The surface covered by this binder was a loop and the helices on either side of it, on a protein tyrosine phosphatase from Biomphalaria. Everything said here about binding, structures and outcomes alike, was computed rather than measured.

Target sequence: MTHEIKTKKENKFDTSPFQVDWLTLNTSDCQQKIGICSLPGCCFKDSWRDINFDIECLKQDGVQDIFCLCTNGEFYRYRTKDILDKYRESGFSVHHYPIEDGNVPAFDEVIQIIEDISVCLKAMRKTIIHCYGGFGRSCTIVACLLMALDDTISHEEAARKLKELKGNRAINSVKQYNFVTEFPTLFSEYKQK

Starting binder, a 90-residue minibinder: GESGLSEEEREKKRERRQLYNFLKYQMKNLIETQEALASGEEEEDEDDAAYREEKKRQIIKTLKENADTLFESKEEEEEFYYLLRKLLAN

The predicted pose of the binder on its target:
């Protein structure tokens, strides 16, 4: 018995403001931003958030598109089984691309995610991406997005920008870091087709 | 380019290099944070401090588990231990 269990039995939900970390893309175009956050409404261990409150925070922030990287197993584990339906009912455009924690999808799927995000940004839609923690998976995709939108950004610079925004947790697996380092070459080859 | 290597041998060399580069990346990030904290440019809470200490332990554990294979050259080994010494010195 290492910790006291005090959240579920006390029936209290954390309704502090839901945090989204915003990254400006294409520094010459201030209209292009992407938000990175954790899983809204997550109930796990000592953290019990109210899903309706967190979704309302996103609505009040003007979010229009949500890219969700959580697996269905994570929705069960973190007690957010209805979250995709709640997103749709709240008027968000939902883009569900499940990625296992610590992992990276195949290059072709990463390209599809990036292209879908790019369409949203070009349409001037306020867009967020999230996984469970708002690190690893989400930061990996956004690092790739940075390099796809601006071929002068090296993988070192992309990783540095994410560390500045999200801290040392930003890119936190060998697979994710390796993919970020290889992405400029893979993307250049892709564009030549 | 290692001539004569099988596909399996080339893949193992690639995986080794990827692990080596990732561990250096982690150490450099942690050193940068430690220096910013020491200079007063940054502050952190207990959760962030615990995370940094856990990552230090994981780096050392991974080094011990891969000590025979992690370094392709003396230069790589010297650079790695230089960074590790900085990381552990606070």
């Amino acid at each position: 018995m290492t910790h006291e269990i005090k959240t579920k039995k006390e029936n209290k939900f954390d309704t502090s403001p839901f945090q989204v970390d915003w990254l400006t893309l294409n520094t010459s175009d201030c209209q292009q931003k992407i938000g990175i956050c954790s899983l809204p409404g997550c109930c796990f261990k000592d953290s019990w958030r109210d899903i309706n409150f967190d979704i309302e925070c996103l609505k009040q922030d003007g979010v229009q598109d949500i890219f969700c990287l959580c697996t269905n197993g994570e929705f069960y584990r973190y007690r957010t089984k209805d979250i995709l339906d709640k997103y749709r009912e709240s008027g968000f455009s939902v883009h569900h691309y499940p990625i296992e924690d610590g992992n990276v999808p195949a290059f072709d799927e990463v390209i599809q995610i990036i292209e879908d995000i790019s369409v949203c940004l070009k349409a001037m839609r306020k867009t967020i991406i999230h996984c469970y923690g708002g690190f690893g998976r989400s930061c990996t995709i956004v690092a790739c997005l940075l390099m796809a939108l601006d071929d002068t950004i090296s993988h070192e610079e992309a990783a540095r920008k994410l560390k500045e925004l999200k801290g040392n947790r930003a890119i936190n697996s060998v697979k994710q870091y390796n993919f970020v380092t290889e992405f400029p070459t893979l993307f250049s080859e892709y564009k030549q087709k | 380019g290692e001539s004569g290597l099988s596909e399996e041998e080339r893949e193992k060399k690639r995986e080794r290099r990827q692990l080596y580069n990732f561990l250096k990346y982690q150490m450099k990030n942690l050193i940068e944070t430690q220096e910013a904290l020491a200079s007063g440019e940054e502050e952190e809470d207990e959760d962030d401090a615990a995370y940094r200490e856990e990552k230090k332990r994981q780096i050392i554990k991974t080094l011990k588990e891969n000590a025979d294979t992690l370094f392709e050259s003396k230069e790589e080994e010297e650079e790695f231990y230089y960074l590790l010494r900085k990381l552990l010195a606070n």

The target's loop included Asn168, Arg169, Ile171, Asn172 and Ser173, while the helices supplied Ala159, Lys163, Val174, Tyr177, Asn178 and Glu182. The binder met them with its first two helices. Each variant was built on, and compared with, the best design so far, called the template. All mutations were in the binder.

## Tyr51Phe and Glu77Arg

Tyr51, in the binder's second helix, lay against target Asn168 and Arg169, while Glu77, in the third, had no lasting contact. The variant was predicted to come out ahead of the starting design and became the template. Phe51 kept the same partners, suggesting that the ring was sufficient without its hydroxyl. Arg77 stayed clear of the target, and the contacts did not show which mutation helped.

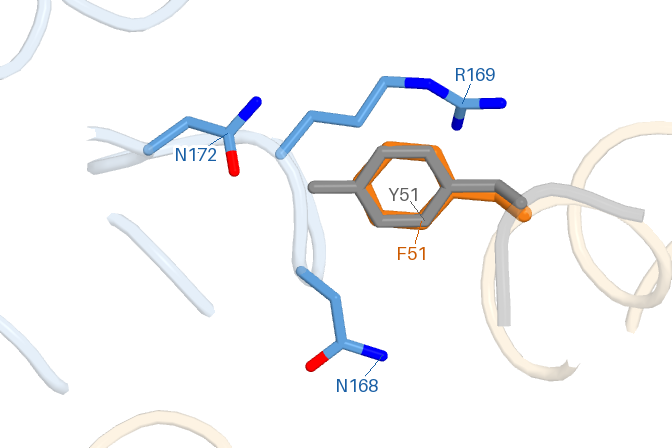
Tyr51Phe beside target Asn168, Arg169 and Asn172, with the old side chain gray, the new one orange and target residues blue. Each close-up shows one of several predicted models, with close polar atoms joined by dashes; the discussion ignores those that don't recur across predictions.

## Arg14Asn and Asp48Val

Arg14 made no regular contact, whereas Asp48, in the second helix, formed a salt bridge with target Arg169. The effect on predicted binding was strongly negative. Neither new residue engaged the target, and contacts also disappeared between binder Tyr25 and target Ile171, binder Thr33 and target Lys163, and binder Phe51 and target Asn168. Valine cannot pair with arginine's charge, so losing the bridge was the likelier cause.

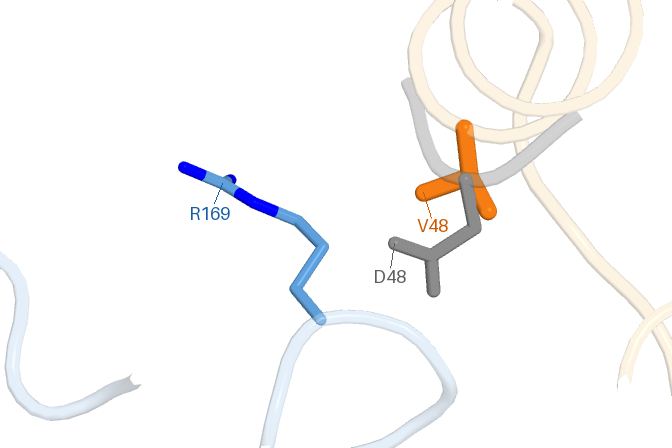
Asp48Val with target Arg169.

## Leu19Ile and Glu32Asp

In the first helix, Leu19 grazed target Val174 and Glu32 made a salt bridge with target Lys163. Here the mutations kept predicted binding about steady, and the template was retained. Ile19 remained marginal, and the shorter Asp32 only brushed Lys163. That bridge appeared dispensable, perhaps because exposed charge pairs gain little over contact with water.

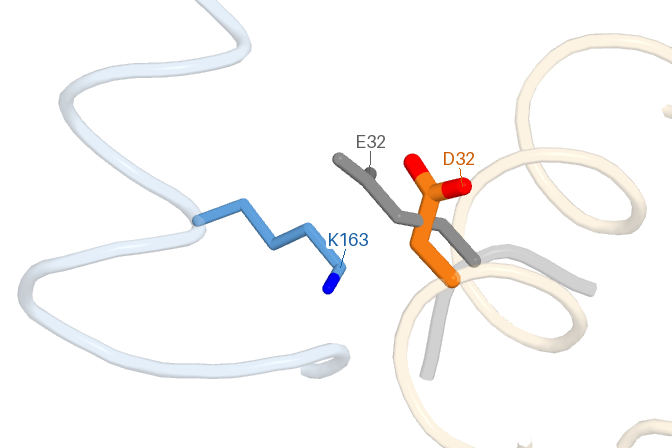
Glu32Asp with target Lys163.

## Gln18Tyr, Leu19Phe and Phe22Leu

Gln18 rested against target Asn178 and shared a backbone hydrogen bond with it, Leu19 skimmed Val174, and Phe22 sat against Asn172, Ser173, Val174 and Tyr177. This variant showed a large loss of predicted affinity. It could not be placed reliably on the target, so its contacts were unknown. Removing the broad ring at 22 was a plausible cause, as was crowding from the new rings nearby.

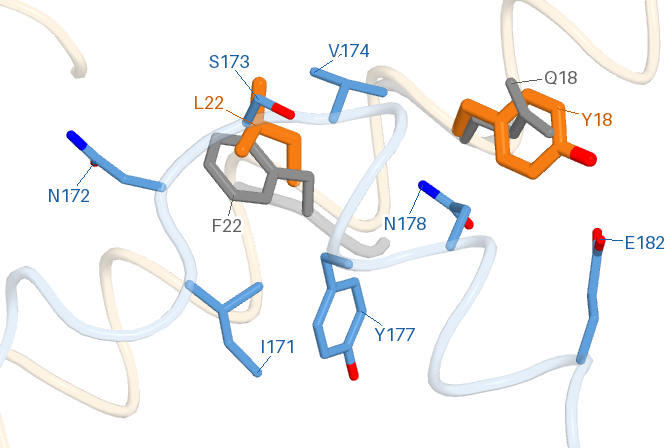
Phe22Leu and Gln18Tyr overlaid on the template's pose, near target Asn172, Ser173, Val174, Tyr177 and Asn178.

## Phe22Leu and Asn29Val

Phe22 occupied the patch between target Asn172 and Tyr177, and Asn29, two helical turns along, leaned on target Lys163. The verdict was that the variant should bind much worse. Again no dependable arrangement emerged. The recurrence of Phe22Leu suggested that leucine could not replace a flat ring here, although valine, a poor helix former, may have done its own damage.

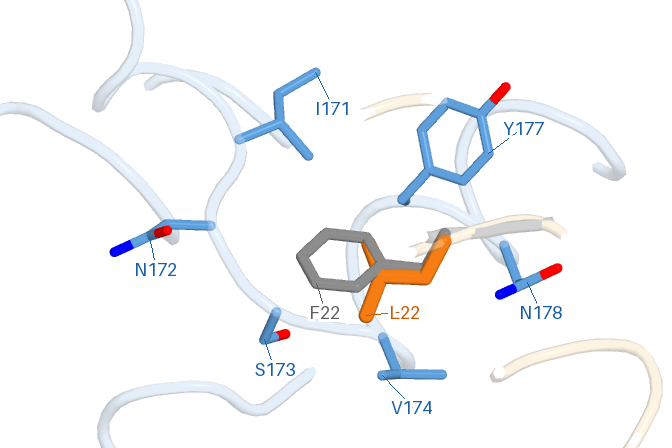
Phe22Leu overlaid on the template's pose, near target Asn172, Ser173, Val174 and Tyr177.

## Leu19Val, Gln26Glu and Lys55Tyr

Leu19 and Gln26 lightly touched target Val174 and Asn172, respectively, and Lys55 reached from the second helix to hydrogen-bond with Asn172. The variant was expected to fall far behind the template. Its position on the target was uncertain. A new negative charge and a bulky ring near Asn172 may have been hard to accommodate, but the three mutations could not be separated.

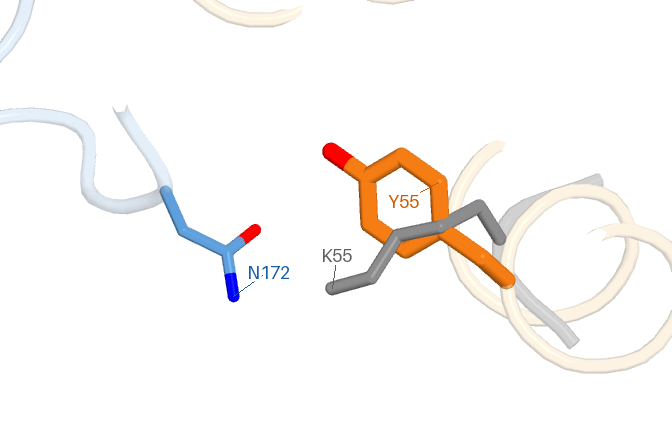
Lys55Tyr overlaid on the template's pose, with target Asn172.

## Gln18Glu and Tyr25Phe

Gln18 contacted target Asn178, while Tyr25, midway along the first helix, rested on Ile171 and Tyr177. The computed effect on binding was roughly neutral, so neither mutation was kept. Glu18 preserved the contact and backbone hydrogen bond with Asn178. Phe25 retained its partners and added Ala159, while binder Lys55 lost its bond to Asn172. This largely nonpolar patch apparently accepted a ring with or without a hydroxyl.

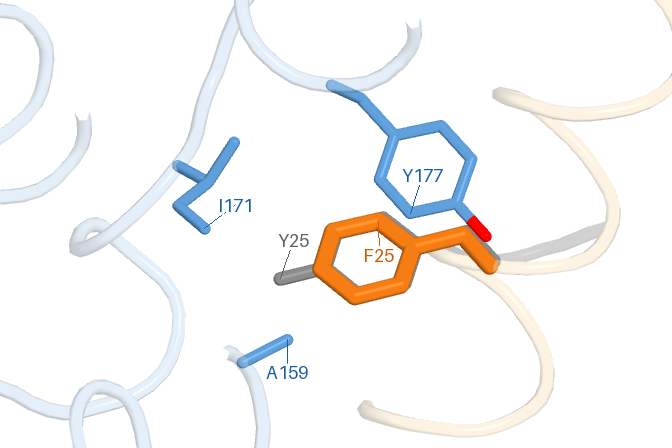
Tyr25Phe with target Ala159, Ile171 and Tyr177.

## Arg14Ala and Asn21Pro

Arg14 lay outside the interface, and Asn21 sat at its edge, just reaching target Tyr177 and Asn178. Here the mutations lowered predicted binding sharply. Ala14 stayed out of contact, and Pro21 grazed only Tyr177. Binder Tyr25 gained Ala159, but hydrogen bonds from binder Gln18 to Asn178 and binder Thr33 to Lys163 vanished. Proline lacks the amide hydrogen a helix needs and probably distorted this one.

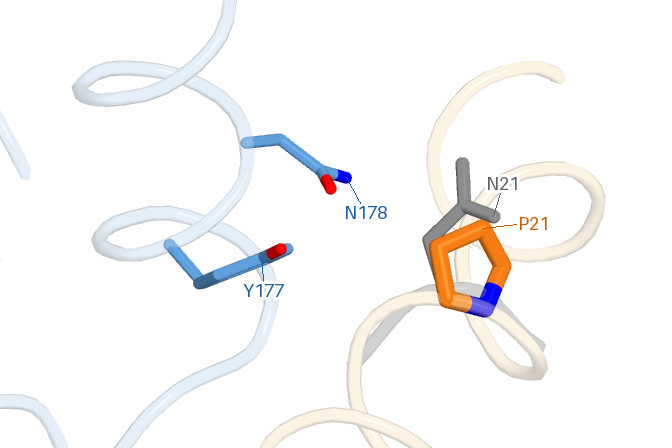
Asn21Pro with target Tyr177 and Asn178.

## Leu30Phe, Asp47Glu and Ser73Lys

Leu30, in the first helix, and Asp47, in the second, made only glancing contact with target Asn168 and Arg169, respectively. Ser73 lay in a loop off the interface. The variant brought a gain in predicted affinity and became the template. Phe30 settled against Asn168, Glu47 formed a salt bridge with Arg169, and Lys73 remained uninvolved. Binder Tyr25 lost Ile171, and binder Lys55 lost its bond to Asn172. The larger side chains at 30 and 47 probably closed gaps to the target loop, though neither was tested alone.

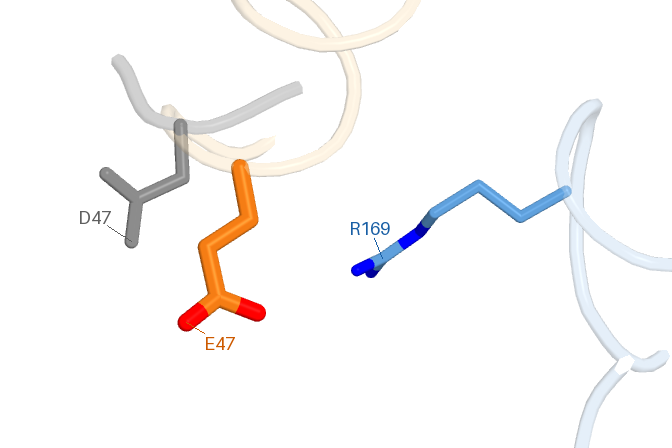
Asp47Glu with target Arg169.

## Gln34Met, Asp48Glu and Lys55Met

Asp48 was paired with target Arg169, while Gln34 and, by now, Lys55 had no persistent partners on the target. The upshot was that the variant was predicted to bind worse. None of the new residues held a contact. Glu48 kept the charge yet lost the bridge, suggesting that this position needed aspartate's length as well, although the methionines could have contributed to the decline.

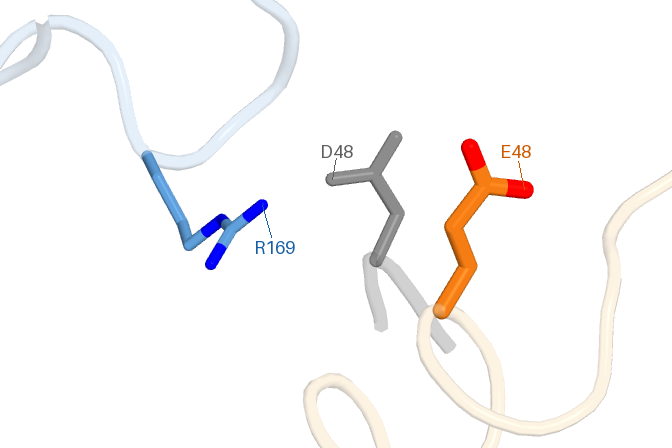
Asp48Glu with target Arg169.

## Glu7Pro and Glu79Leu

Glu7, near the start of the first helix, and Glu79, in the third, both lay away from the target. The variant was predicted to come out about level with the template, which stayed in place. Neither replacement made contact. Proline is often tolerated in a helix's first turn, which may explain why it cost so little here.

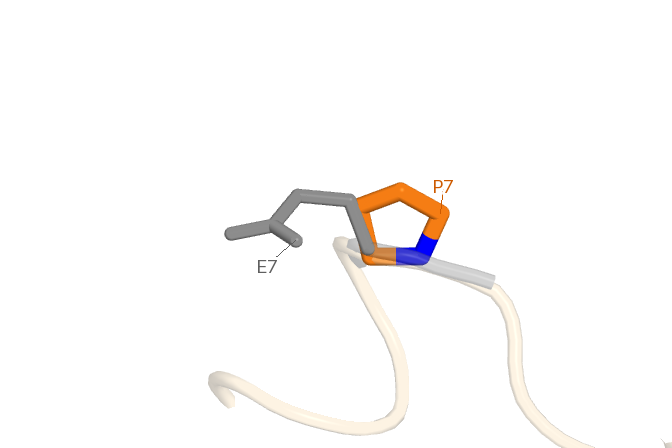
Glu7Pro, with no target residue close enough to be drawn.

## Glu2Asp, Gln18Ala and Ile31Ser

Of these residues only Gln18 engaged the target, at Asn178. The effect on modelled binding was about neutral, and the mutations were not carried forward. Ala18 still touched Asn178 but without the backbone hydrogen bond, and Asp2 and Ser31 stayed clear. Neither that bond nor a long side chain at 18 seemed essential.

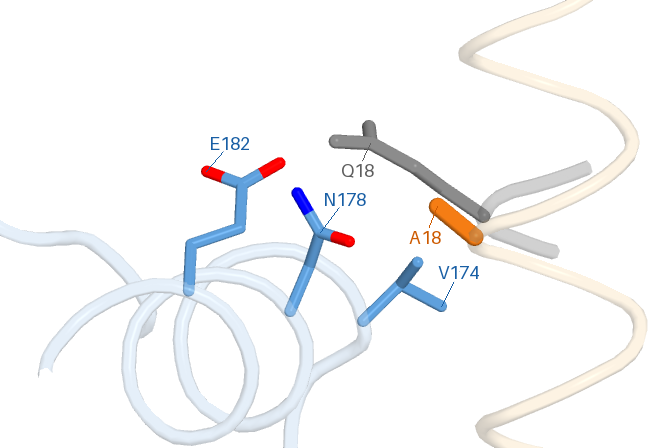
Gln18Ala with target Val174, Asn178 and Glu182.

## Asn21Asp and Phe30Asn

Asn21 brushed target Tyr177 and Asn178, and Phe30 covered target Asn168. Here the pair greatly reduced predicted binding. Asp21 skimmed only Tyr177, and Asn30 scarcely reached Asn168. A new backbone hydrogen bond between binder Glu47 and target Arg169 did not compensate. A small polar residue at 30 probably buried too little surface, and the added charge at 21 may also have been unfavorable.

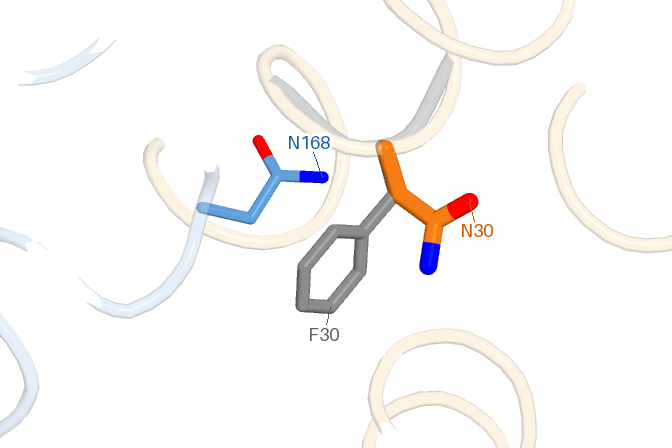
Phe30Asn with target Asn168.

## Thr33Ser and Glu47Tyr

Thr33, late in the first helix, hydrogen-bonded to target Lys163 and Asn168, and Glu47 was bridged to target Arg169. This variant showed a steep drop in predicted affinity. No trustworthy complex was obtained. Tyrosine removed a charge partner for Arg169, while serine kept a hydroxyl but lacked the methyl group that may have oriented it. Either could have been responsible.

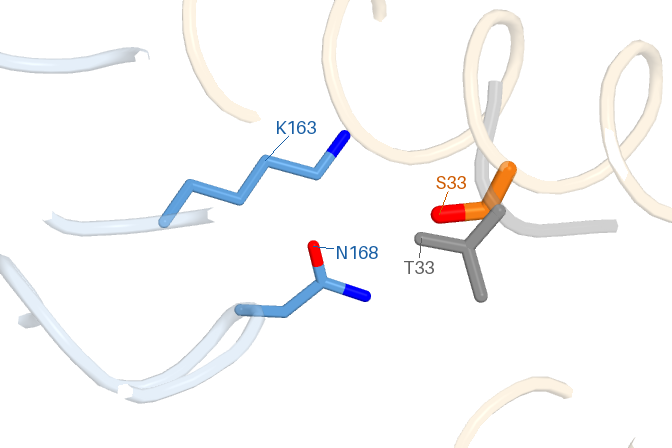
Thr33Ser with target Lys163 and Asn168.

## Tyr25Ile and Glu44Tyr

Tyr25 now lay against target Ala159 and Tyr177, while Glu44, in the loop before the second helix, grazed target Asn168. The variant, it turned out, was expected to bind far worse. Its placement was unresolved. Since phenylalanine had been tolerated at 25, the patch may have needed a ring that branched isoleucine could not imitate, though Tyr44 was also a suspect.

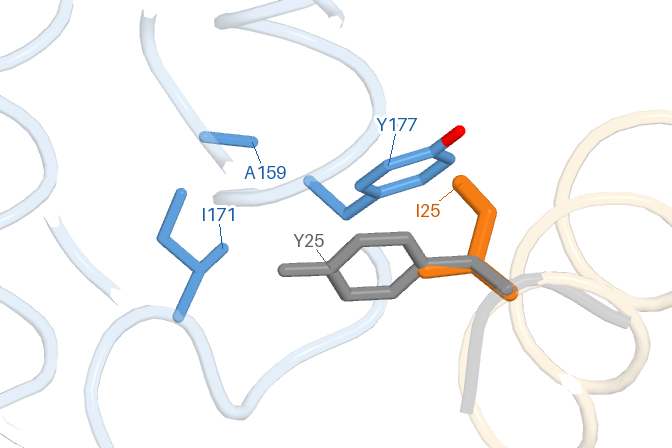
Tyr25Ile overlaid on the template's pose, near target Ala159, Ile171 and Tyr177.

## Phe22Tyr and Phe30Tyr

Phe22 contacted target Asn172, Ser173, Val174 and Tyr177, and Phe30 contacted Asn168. With a hydroxyl added to each, the variant was predicted to finish far behind the template. Tyr22 kept its partners, but Tyr30 no longer held Asn168. That pointed to position 30, although burying a hydroxyl at 22 could have been costly without changing the contacts.

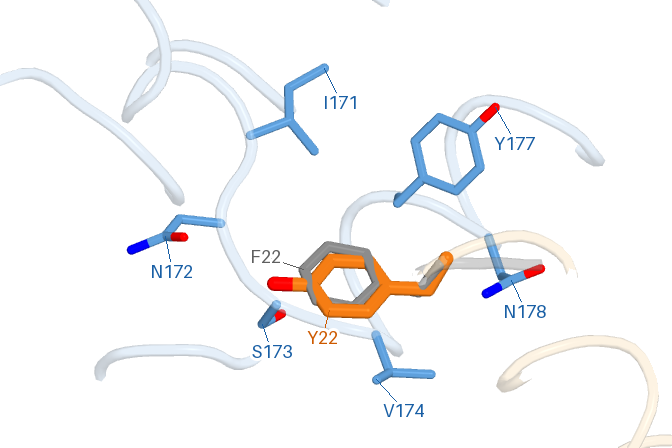
Phe22Tyr with target Asn172, Ser173, Val174 and Tyr177.

## What the target wanted

The best design carried Leu30Phe, Asp47Glu, Tyr51Phe, Ser73Lys and Glu77Arg. It was predicted to bind far better than the starting design, with a confidently modelled interface.

Final sequence: GESGLSEEEREKKRERRQLYNFLKYQMKNFIETQEALASGEEEEDEEDAAFREEKKRQIIKTLKENADTLFEKKEEREEFYYLLRKLLAN

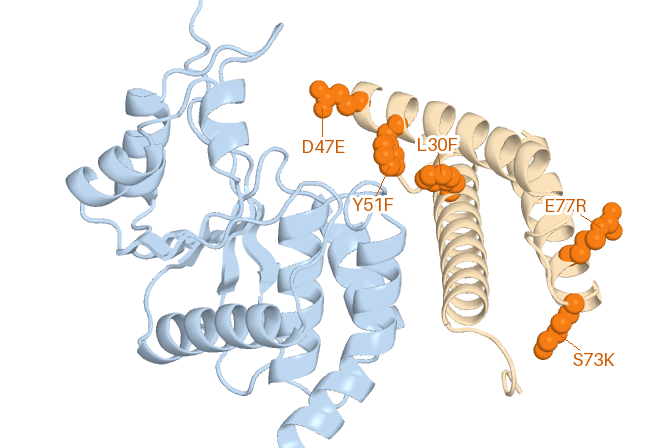
The final complex, with the target pale blue, the binder pale orange and side chains that differ from the start as orange spheres.

The predictions favored aromatic rings along the target's loop and adjoining helices: Phe22 against Asn172, Ser173, Val174 and Tyr177, tyrosine or phenylalanine at 25 against Ala159 and Tyr177, Phe30 against Asn168, and Phe51 against Asn168 and Arg169. They also favored acids of the appropriate length around target Arg169, namely glutamate at 47 and aspartate at 48. The best design retained Asn29 beside target Lys163 and the hydrogen bonds from Thr33 to Lys163 and Asn168. Binder position 18 accepted glutamate or alanine, and position 32 could give up its salt bridge.

The predictions argued against replacing the rings at 22, 25 or 30 with smaller side chains, adding hydroxyls at 22 and 30 together, disturbing the acids at 47 and 48, and putting proline or aspartate at 21. Because every variant combined mutations, these preferences remained inferences about individual positions.